# A nanobody against a DUF4351 domain from Synechocystis

The target is a DUF4351 domain-containing protein from an unclassified Synechocystis: MLQGIERGQKSLLLKQIRHRFGELNAVNLSRIDILTVPQLEQLGEVLLDCSDFAELEQWLAAQSETPERKI

The starting binder is a 120-residue nanobody: QVQLQESGGGLVQAGGSLRLSCAASGRTFSISLVAWFRQTPGKEREFVAAILMRDDYLLYADSVKGRLTISRGNAKNTVSLQMNVLKPDDTAVYYCAATVIDGGRPDVYWGQGTQVTVSS

Predicted structure:
Amino acid sequence: MLQGIERGQKSLLLKQIRHRFGELNAVNLSRIDILTVPQLEQLGEVLLDCSDFAELEQWLAAQSETPERKI
Amino acid sequence: QVQLQESGGGLVQAGGSLRLSCAASGRTFSISLVAWFRQTPGKEREFVAAILMRDDYLLYADSVKGRLTISRGNAKNTVSLQMNVLKPDDTAVYYCAATVIDGGRPDVYWGQGTQVTVSS
Repeated sequence: MLQGIERGQKSLLLKQIRHRFGELNAVNLSRIDILTVPQLEQLGEVLLDCSDFAELEQWLAAQSETPERKI
Repeated sequence: QVQLQESGGGLVQAGGSLRLSCAASGRTFSISLVAWFRQTPGKEREFVAAILMRDDYLLYADSVKGRLTISRGNAKNTVSLQMNVLKPDDTAVYYCAATVIDGGRPDVYWGQGTQVTVSS
């Protein structure tokens, strides 16, 4: 159940990003692949609000820099 | 960390088929994504296809959709790219790429590339 929902959210978001901004590089594909369900929901909101790919890429990079590094 | 070796390239007539293989060695269980890119001289590398290893989710560039198929290979630690109905525009060096994520920016590893030439 949860894996199916996560897969569906990821699939839809990847399709939207690629449609709007073109193909992703390997780094950004990997960043999206590892997002949790709450992060995928946040990505959906970010995608609606961002004006260009650089803003989206900055958000993706920030998710990969986890709080564990600060602890 | 991870070493990648492409194989299966060559010369083929338009309409023909080739099967590329990407063999990984080293810390292969840490690979999160395997992708194929291609490049012609003077241009940037172009995305072709990817497989996200966690759930086998597949991605294809629009230019190759329906003609190229990425899959796990028959041999251990391999990924294959089946290339059908090849066109002269598919001529390029094909690179396999793999990513590893261990907190922070993903590390990307590249193979040396394999030449695919499609004659008209």

Numbering is sequential along each chain, with no antibody scheme applied. The site is largely helical. The binder's CDR2 meets a charged face bearing target E6, R7, K10 and D33, with S11, L14 and R18 further along. CDR3 and CDR1 cover target A26, V27, L29, S30, R31 and I34.

All structures and binding effects here are computed, and only experiments could confirm them. Substitutions always refer to the binder, and each step is made on the running best and compared with it.

## Step 1

L52E+R54N+D56P is predicted to impair binding severely, and no reliable complex emerges. Binder L52 originally rests against target K10 and D33, while R54 forms a salt bridge with target E6. Asparagine cannot supply that charge, and glutamate near target D33 may be repelled.

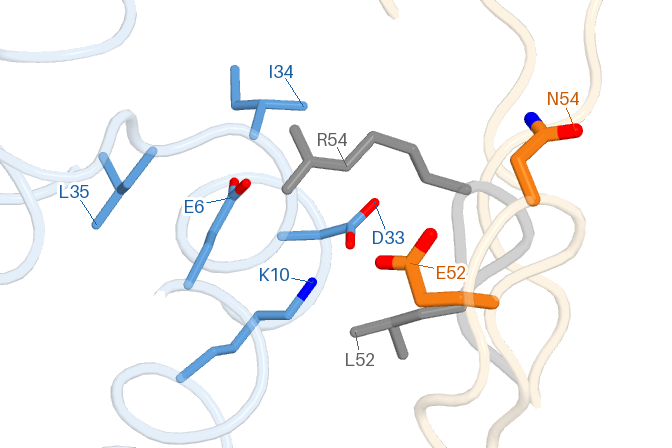
R54N and L52E on the earlier pose near target E6, K10 and D33, with old side chains gray, new ones orange and target residues blue. Only one of the repeated predictions is pictured each time, with dashes for its possible hydrogen bonds; the description keeps to bonds found in a majority of the models.

## Step 2

By the score, S32P+A50V+R54Q is far inferior, and its placement is uncertain. Binder S32 and A50 only graze the target beforehand. Glutamine removes the charge that pairs with target E6, though proline could also distort CDR1.

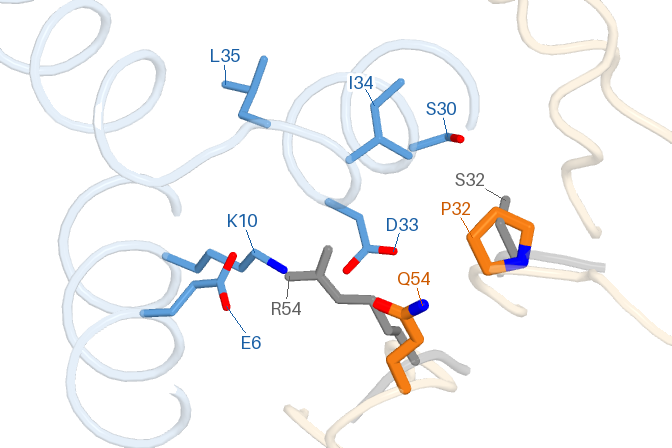
R54Q and S32P near target E6, K10, S30 and D33.

## Step 3

S32G+R54T is predicted to diminish binding. No dependable pose results, so new contacts cannot be read. Threonine is neutral and probably too short to inherit arginine's hydrogen bond to the backbone of target D33.

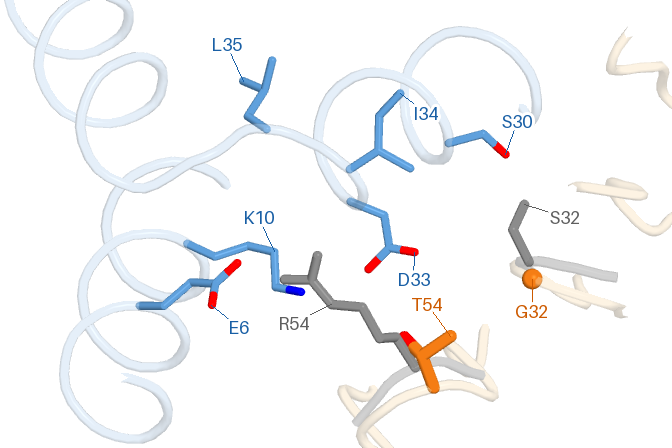
R54T and S32G on the earlier pose near target E6, S30 and D33.

## Step 4

L33F+D55Q+G104P is inferior by the score and has no settled orientation. Binder D55 normally forms salt bridges with target R7 and K10, which glutamine cannot reproduce. Phenylalanine may also crowd target L29, where binder L33 sits.

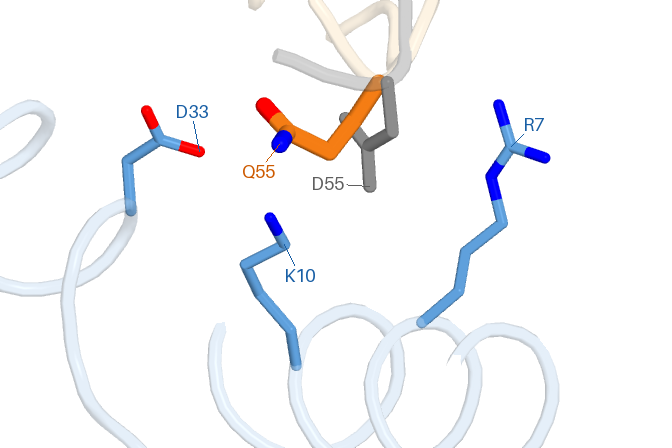
D55Q on the earlier pose near target R7, K10 and D33.

## Step 5

With R54G+D102G, predicted binding is impaired and the complex is poorly defined. Binder D102 has no regular partner, so losing the R54 side chain is the likelier cause, although two glycines could also loosen the loops.

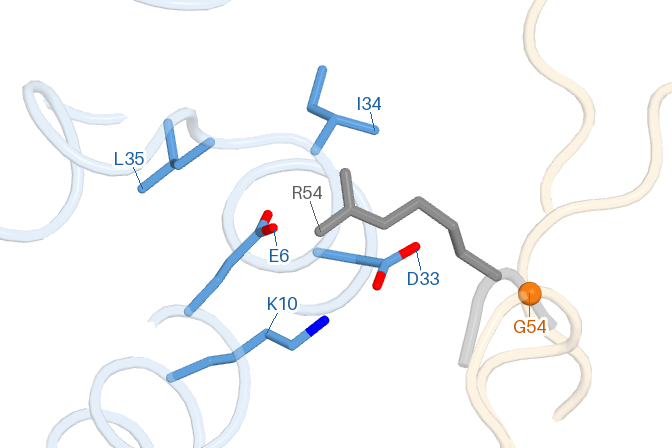
R54G on the earlier pose near target E6, K10 and D33.

## Step 6

A50S+D56G+D102Y is predicted to diminish binding sharply, leaving no trustworthy pose. Binder A50 just brushes target L29, D56 brushes target R7, and D102 has no lasting contact. These contacts do not explain so large a loss.

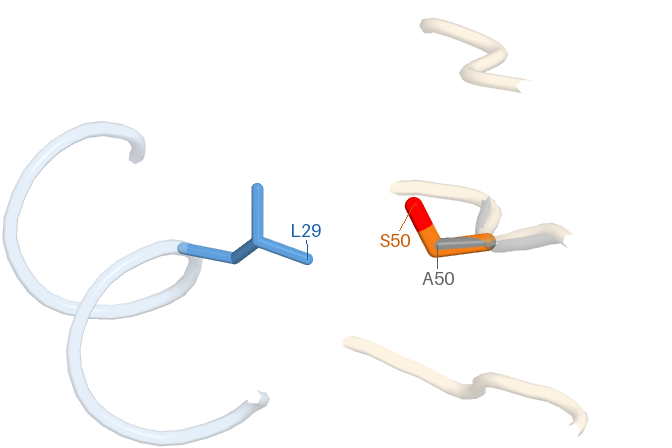
A50S on the earlier pose near target L29.

## Step 7

L52I+Y57R+P106R proves far inferior by the score, with no credible docking. Binder Y57 originally hydrogen-bonds to target S11 and lies against L14, while P106 covers target V27, S30 and R31. Both new arginines would enter already positive surroundings, which may contribute.

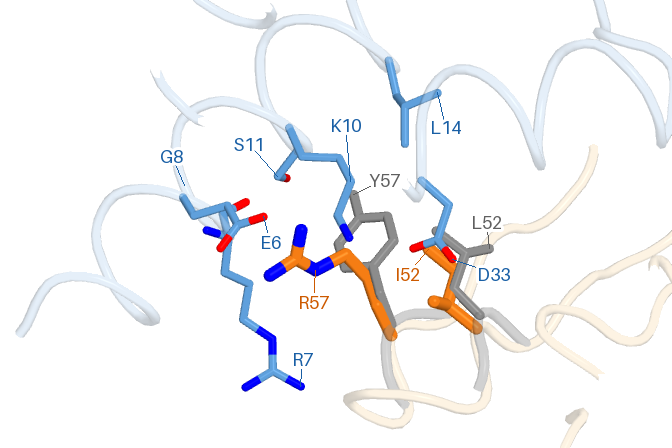
Y57R and L52I on the earlier pose near target R7, K10, S11, L14 and D33.

## Step 8

M53W+D55F+D102R is predicted to impair binding, and its pose is unresolved. Of the three original residues, only D55 engages the target consistently. A phenyl ring cannot replace its salt bridges to target R7 and K10.

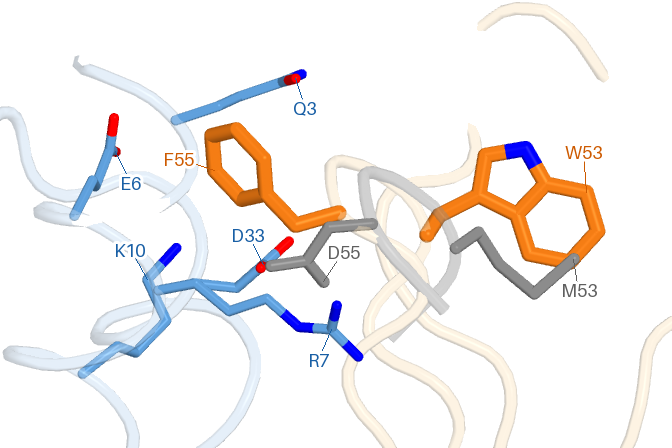
D55F and M53W near target E6, R7 and K10.

## Step 9

P106I+V108E is predicted to improve binding and becomes the running best. Isoleucine keeps proline's contacts with target V27, S30 and R31. Glutamate retains valine's contact with target V27 but leaves A26, which binder L33 now reaches.

Isoleucine may fit this helical surface more closely, and glutamate may suit the positive charge nearby, although no new salt bridge appears. Their contributions cannot be separated.

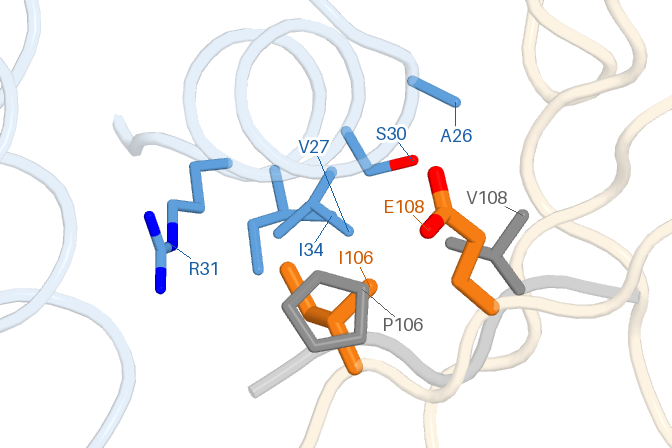
P106I and V108E near target A26, V27, S30 and R31.

## Step 10

L33W+I106Y is predicted to diminish binding greatly, and the pose becomes unreliable. Binder L33 lies against target A26 and L29, and I106 against target V27, S30 and R31. One or both aromatic rings may be too bulky for this close approach.

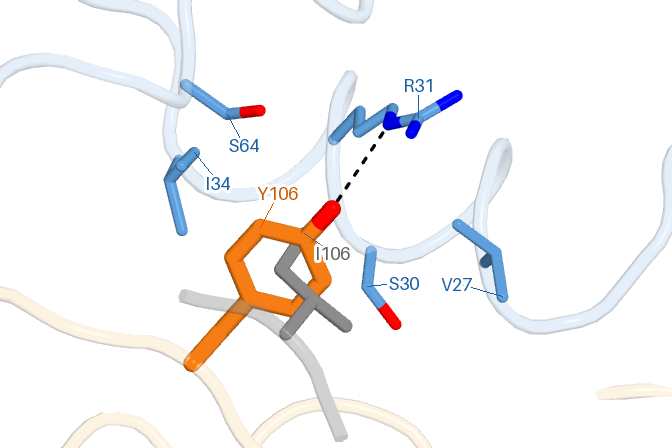
I106Y near target V27, S30, R31 and I34.

## Step 11

S32N+L33V+M53W is superior by the score and is carried forward. Asparagine preserves serine's hydrogen bond to target S30, packs against that residue and adds a hydrogen bond to target D33. Valine keeps leucine's contacts with target A26 and L29 and adds S30. Tryptophan, like methionine, finds no steady partner.

Elsewhere, binder R54 gains a salt bridge with target D33 and T99 reaches target V27, while binder L59 and I101 lose target L29 and I34, respectively. The richer polar network plausibly outweighs the lost packing, but no single substitution can be credited.

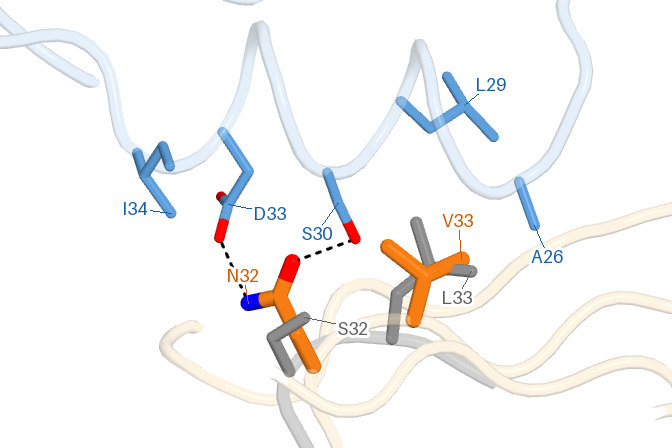
L33V and S32N near target A26, L29, S30 and D33.

## Step 12

L52H+R54Q+D56I is predicted to impair binding heavily. Histidine trades leucine's packing for a hydrogen bond to target D33, and isoleucine settles against target R7. Glutamine, however, keeps none of arginine's bonds to target E6 and D33, and binder D55 loses both its links to target R7. A few gains elsewhere apparently cannot compensate for the broken charge network.

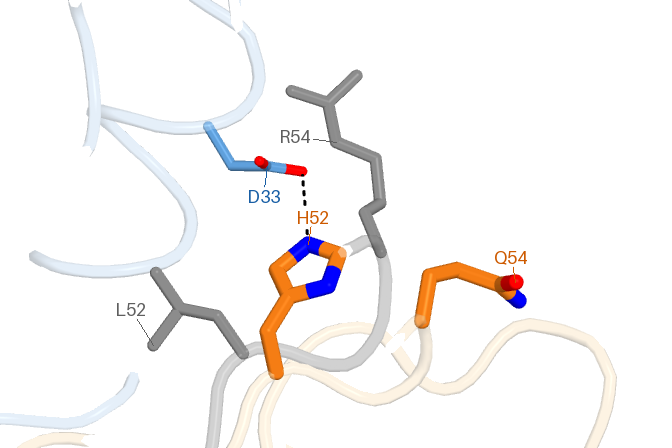
R54Q and L52H near target D33, with the old binder laid onto the new pose.

## Step 13

F29D+S30G+D107N is predicted to boost binding and becomes the running best. None of these binder positions touches the target steadily, before or after. The contacts leave the gain unexplained, though altered loop shape is a possibility.

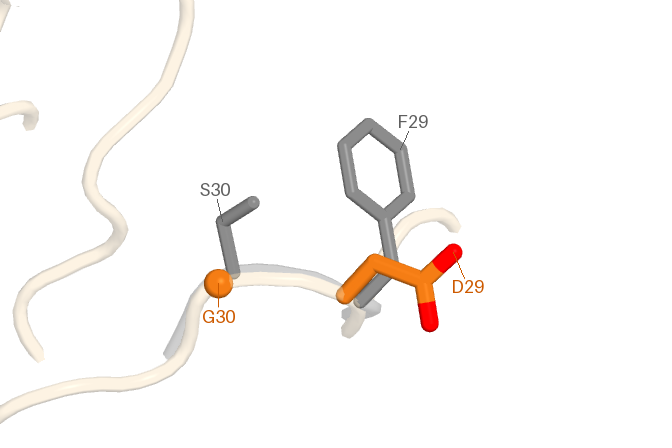
F29D and S30G, with no target residue close enough to be drawn.

## Step 14

Y57L+I106R comes out inferior by the score. Leucine lies against target R7, K10 and S11 but lacks tyrosine's hydrogen bond to S11 and its reach to L14. Arginine keeps isoleucine's packing, adds target V27 and hydrogen-bonds to target S30 and S64, yet brings a positive charge close to target R31. That repulsion or the lost tyrosine contacts may outweigh the new bonds.

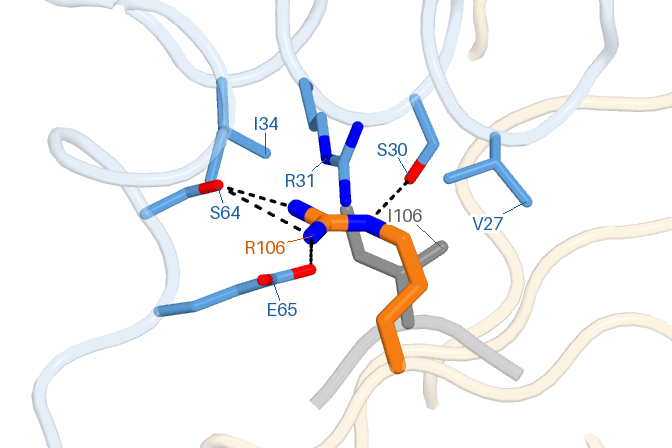
I106R near target V27, S30, R31 and S64.

## Step 15

N32S+T99I+E108V is predicted to diminish binding drastically, with no convincing complex. Two substitutions restore starting residues, giving up the asparagine that bonds to target D33 and the glutamate beside target V27. The third removes the T99 hydroxyl, which likely supplies a hydrogen bond to target S30 amid packing on A26 and V27.

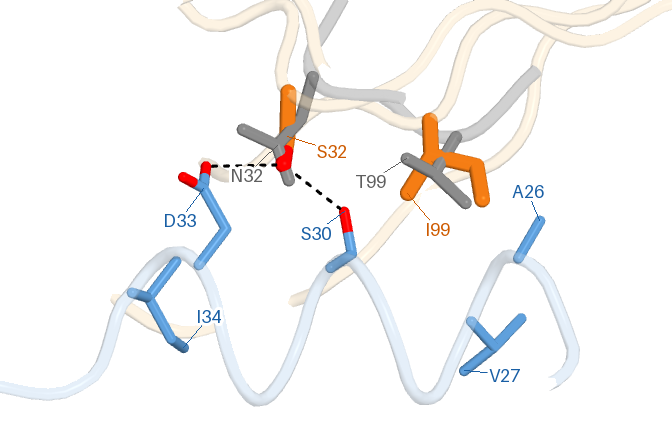
T99I and N32S near target A26, V27, S30 and D33.

## Step 16

For L52F+Y57D+L59Y, the prediction is impaired binding. Phenylalanine exchanges leucine's contact with target K10 for L29. Y59 extends from target R18 to L14 and L29, and binder D62 gains a salt bridge to R18. Aspartate pairs with target K10 but abandons tyrosine's contacts with S11 and L14. As in step 14, binder V33 also leaves target A26, so the new interactions may come at the cost of overall fit.

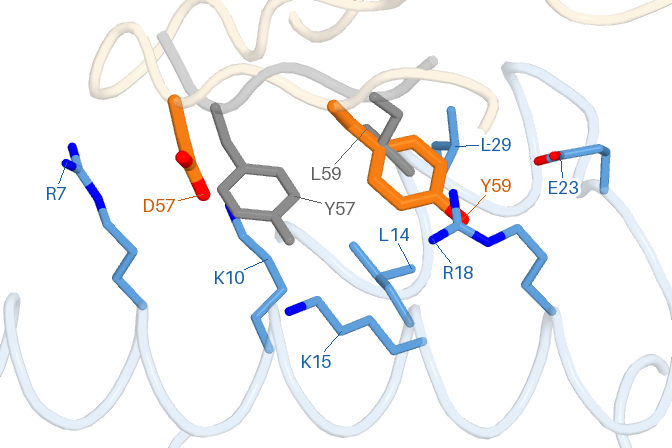
Y57D and L59Y near target R7, K10, L14, R18 and L29.

## Step 17

L52R+D55S is far inferior by the score and cannot be placed reliably. Serine removes the charge that pairs with target R7 and K10, while arginine would put a positive group where leucine meets K10. Together they probably make CDR2 too positive for this face.

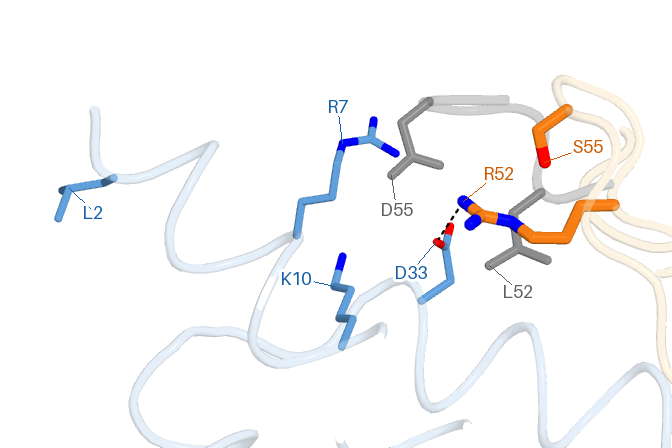
L52R and D55S near target R7, K10 and D33.

## What the target favors

The best design combines steps 9, 11 and 13. It has a confidently modelled interface and is predicted to bind much better than the starting nanobody.

Its sequence is: QVQLQESGGGLVQAGGSLRLSCAASGRTDGINVVAWFRQTPGKEREFVAAILWRDDYLLYADSVKGRLTISRGNAKNTVSLQMNVLKPDDTAVYYCAATVIDGGRINEYWGQGTQVTVSS

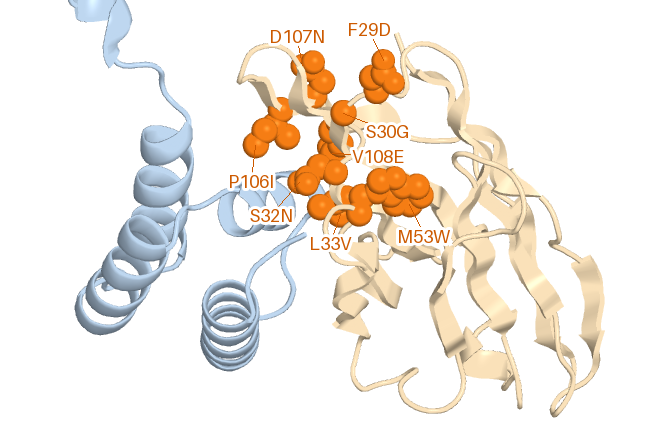
The final complex, with the target pale blue, the binder pale orange and side chains that differ from the start as orange spheres.

On the charged face, the predictions favor a complementary CDR2: positive R54 for target E6 and D33, negative D55 for target R7 and K10, aliphatic L52 against target K10 and D33, and the ring and hydroxyl of Y57 for target S11 and L14. Every variant replacing one of these fares worse, although each carries other substitutions too. Binder L59 and the Y60 backbone hold target R18, and framework F47 rests on target E23.

Along the stretch from target A26 to D33, the predictions favor modest side chains. Binder N32 and T99 supply hydrogen bonds, V33 and I106 supply branched aliphatic packing, and E108 lies against target V27. They weigh against aromatic bulk at binder positions 33 and 106, added positive charge near target R7, K10 or R31, and any trade of the CDR2 salt bridges for extra packing.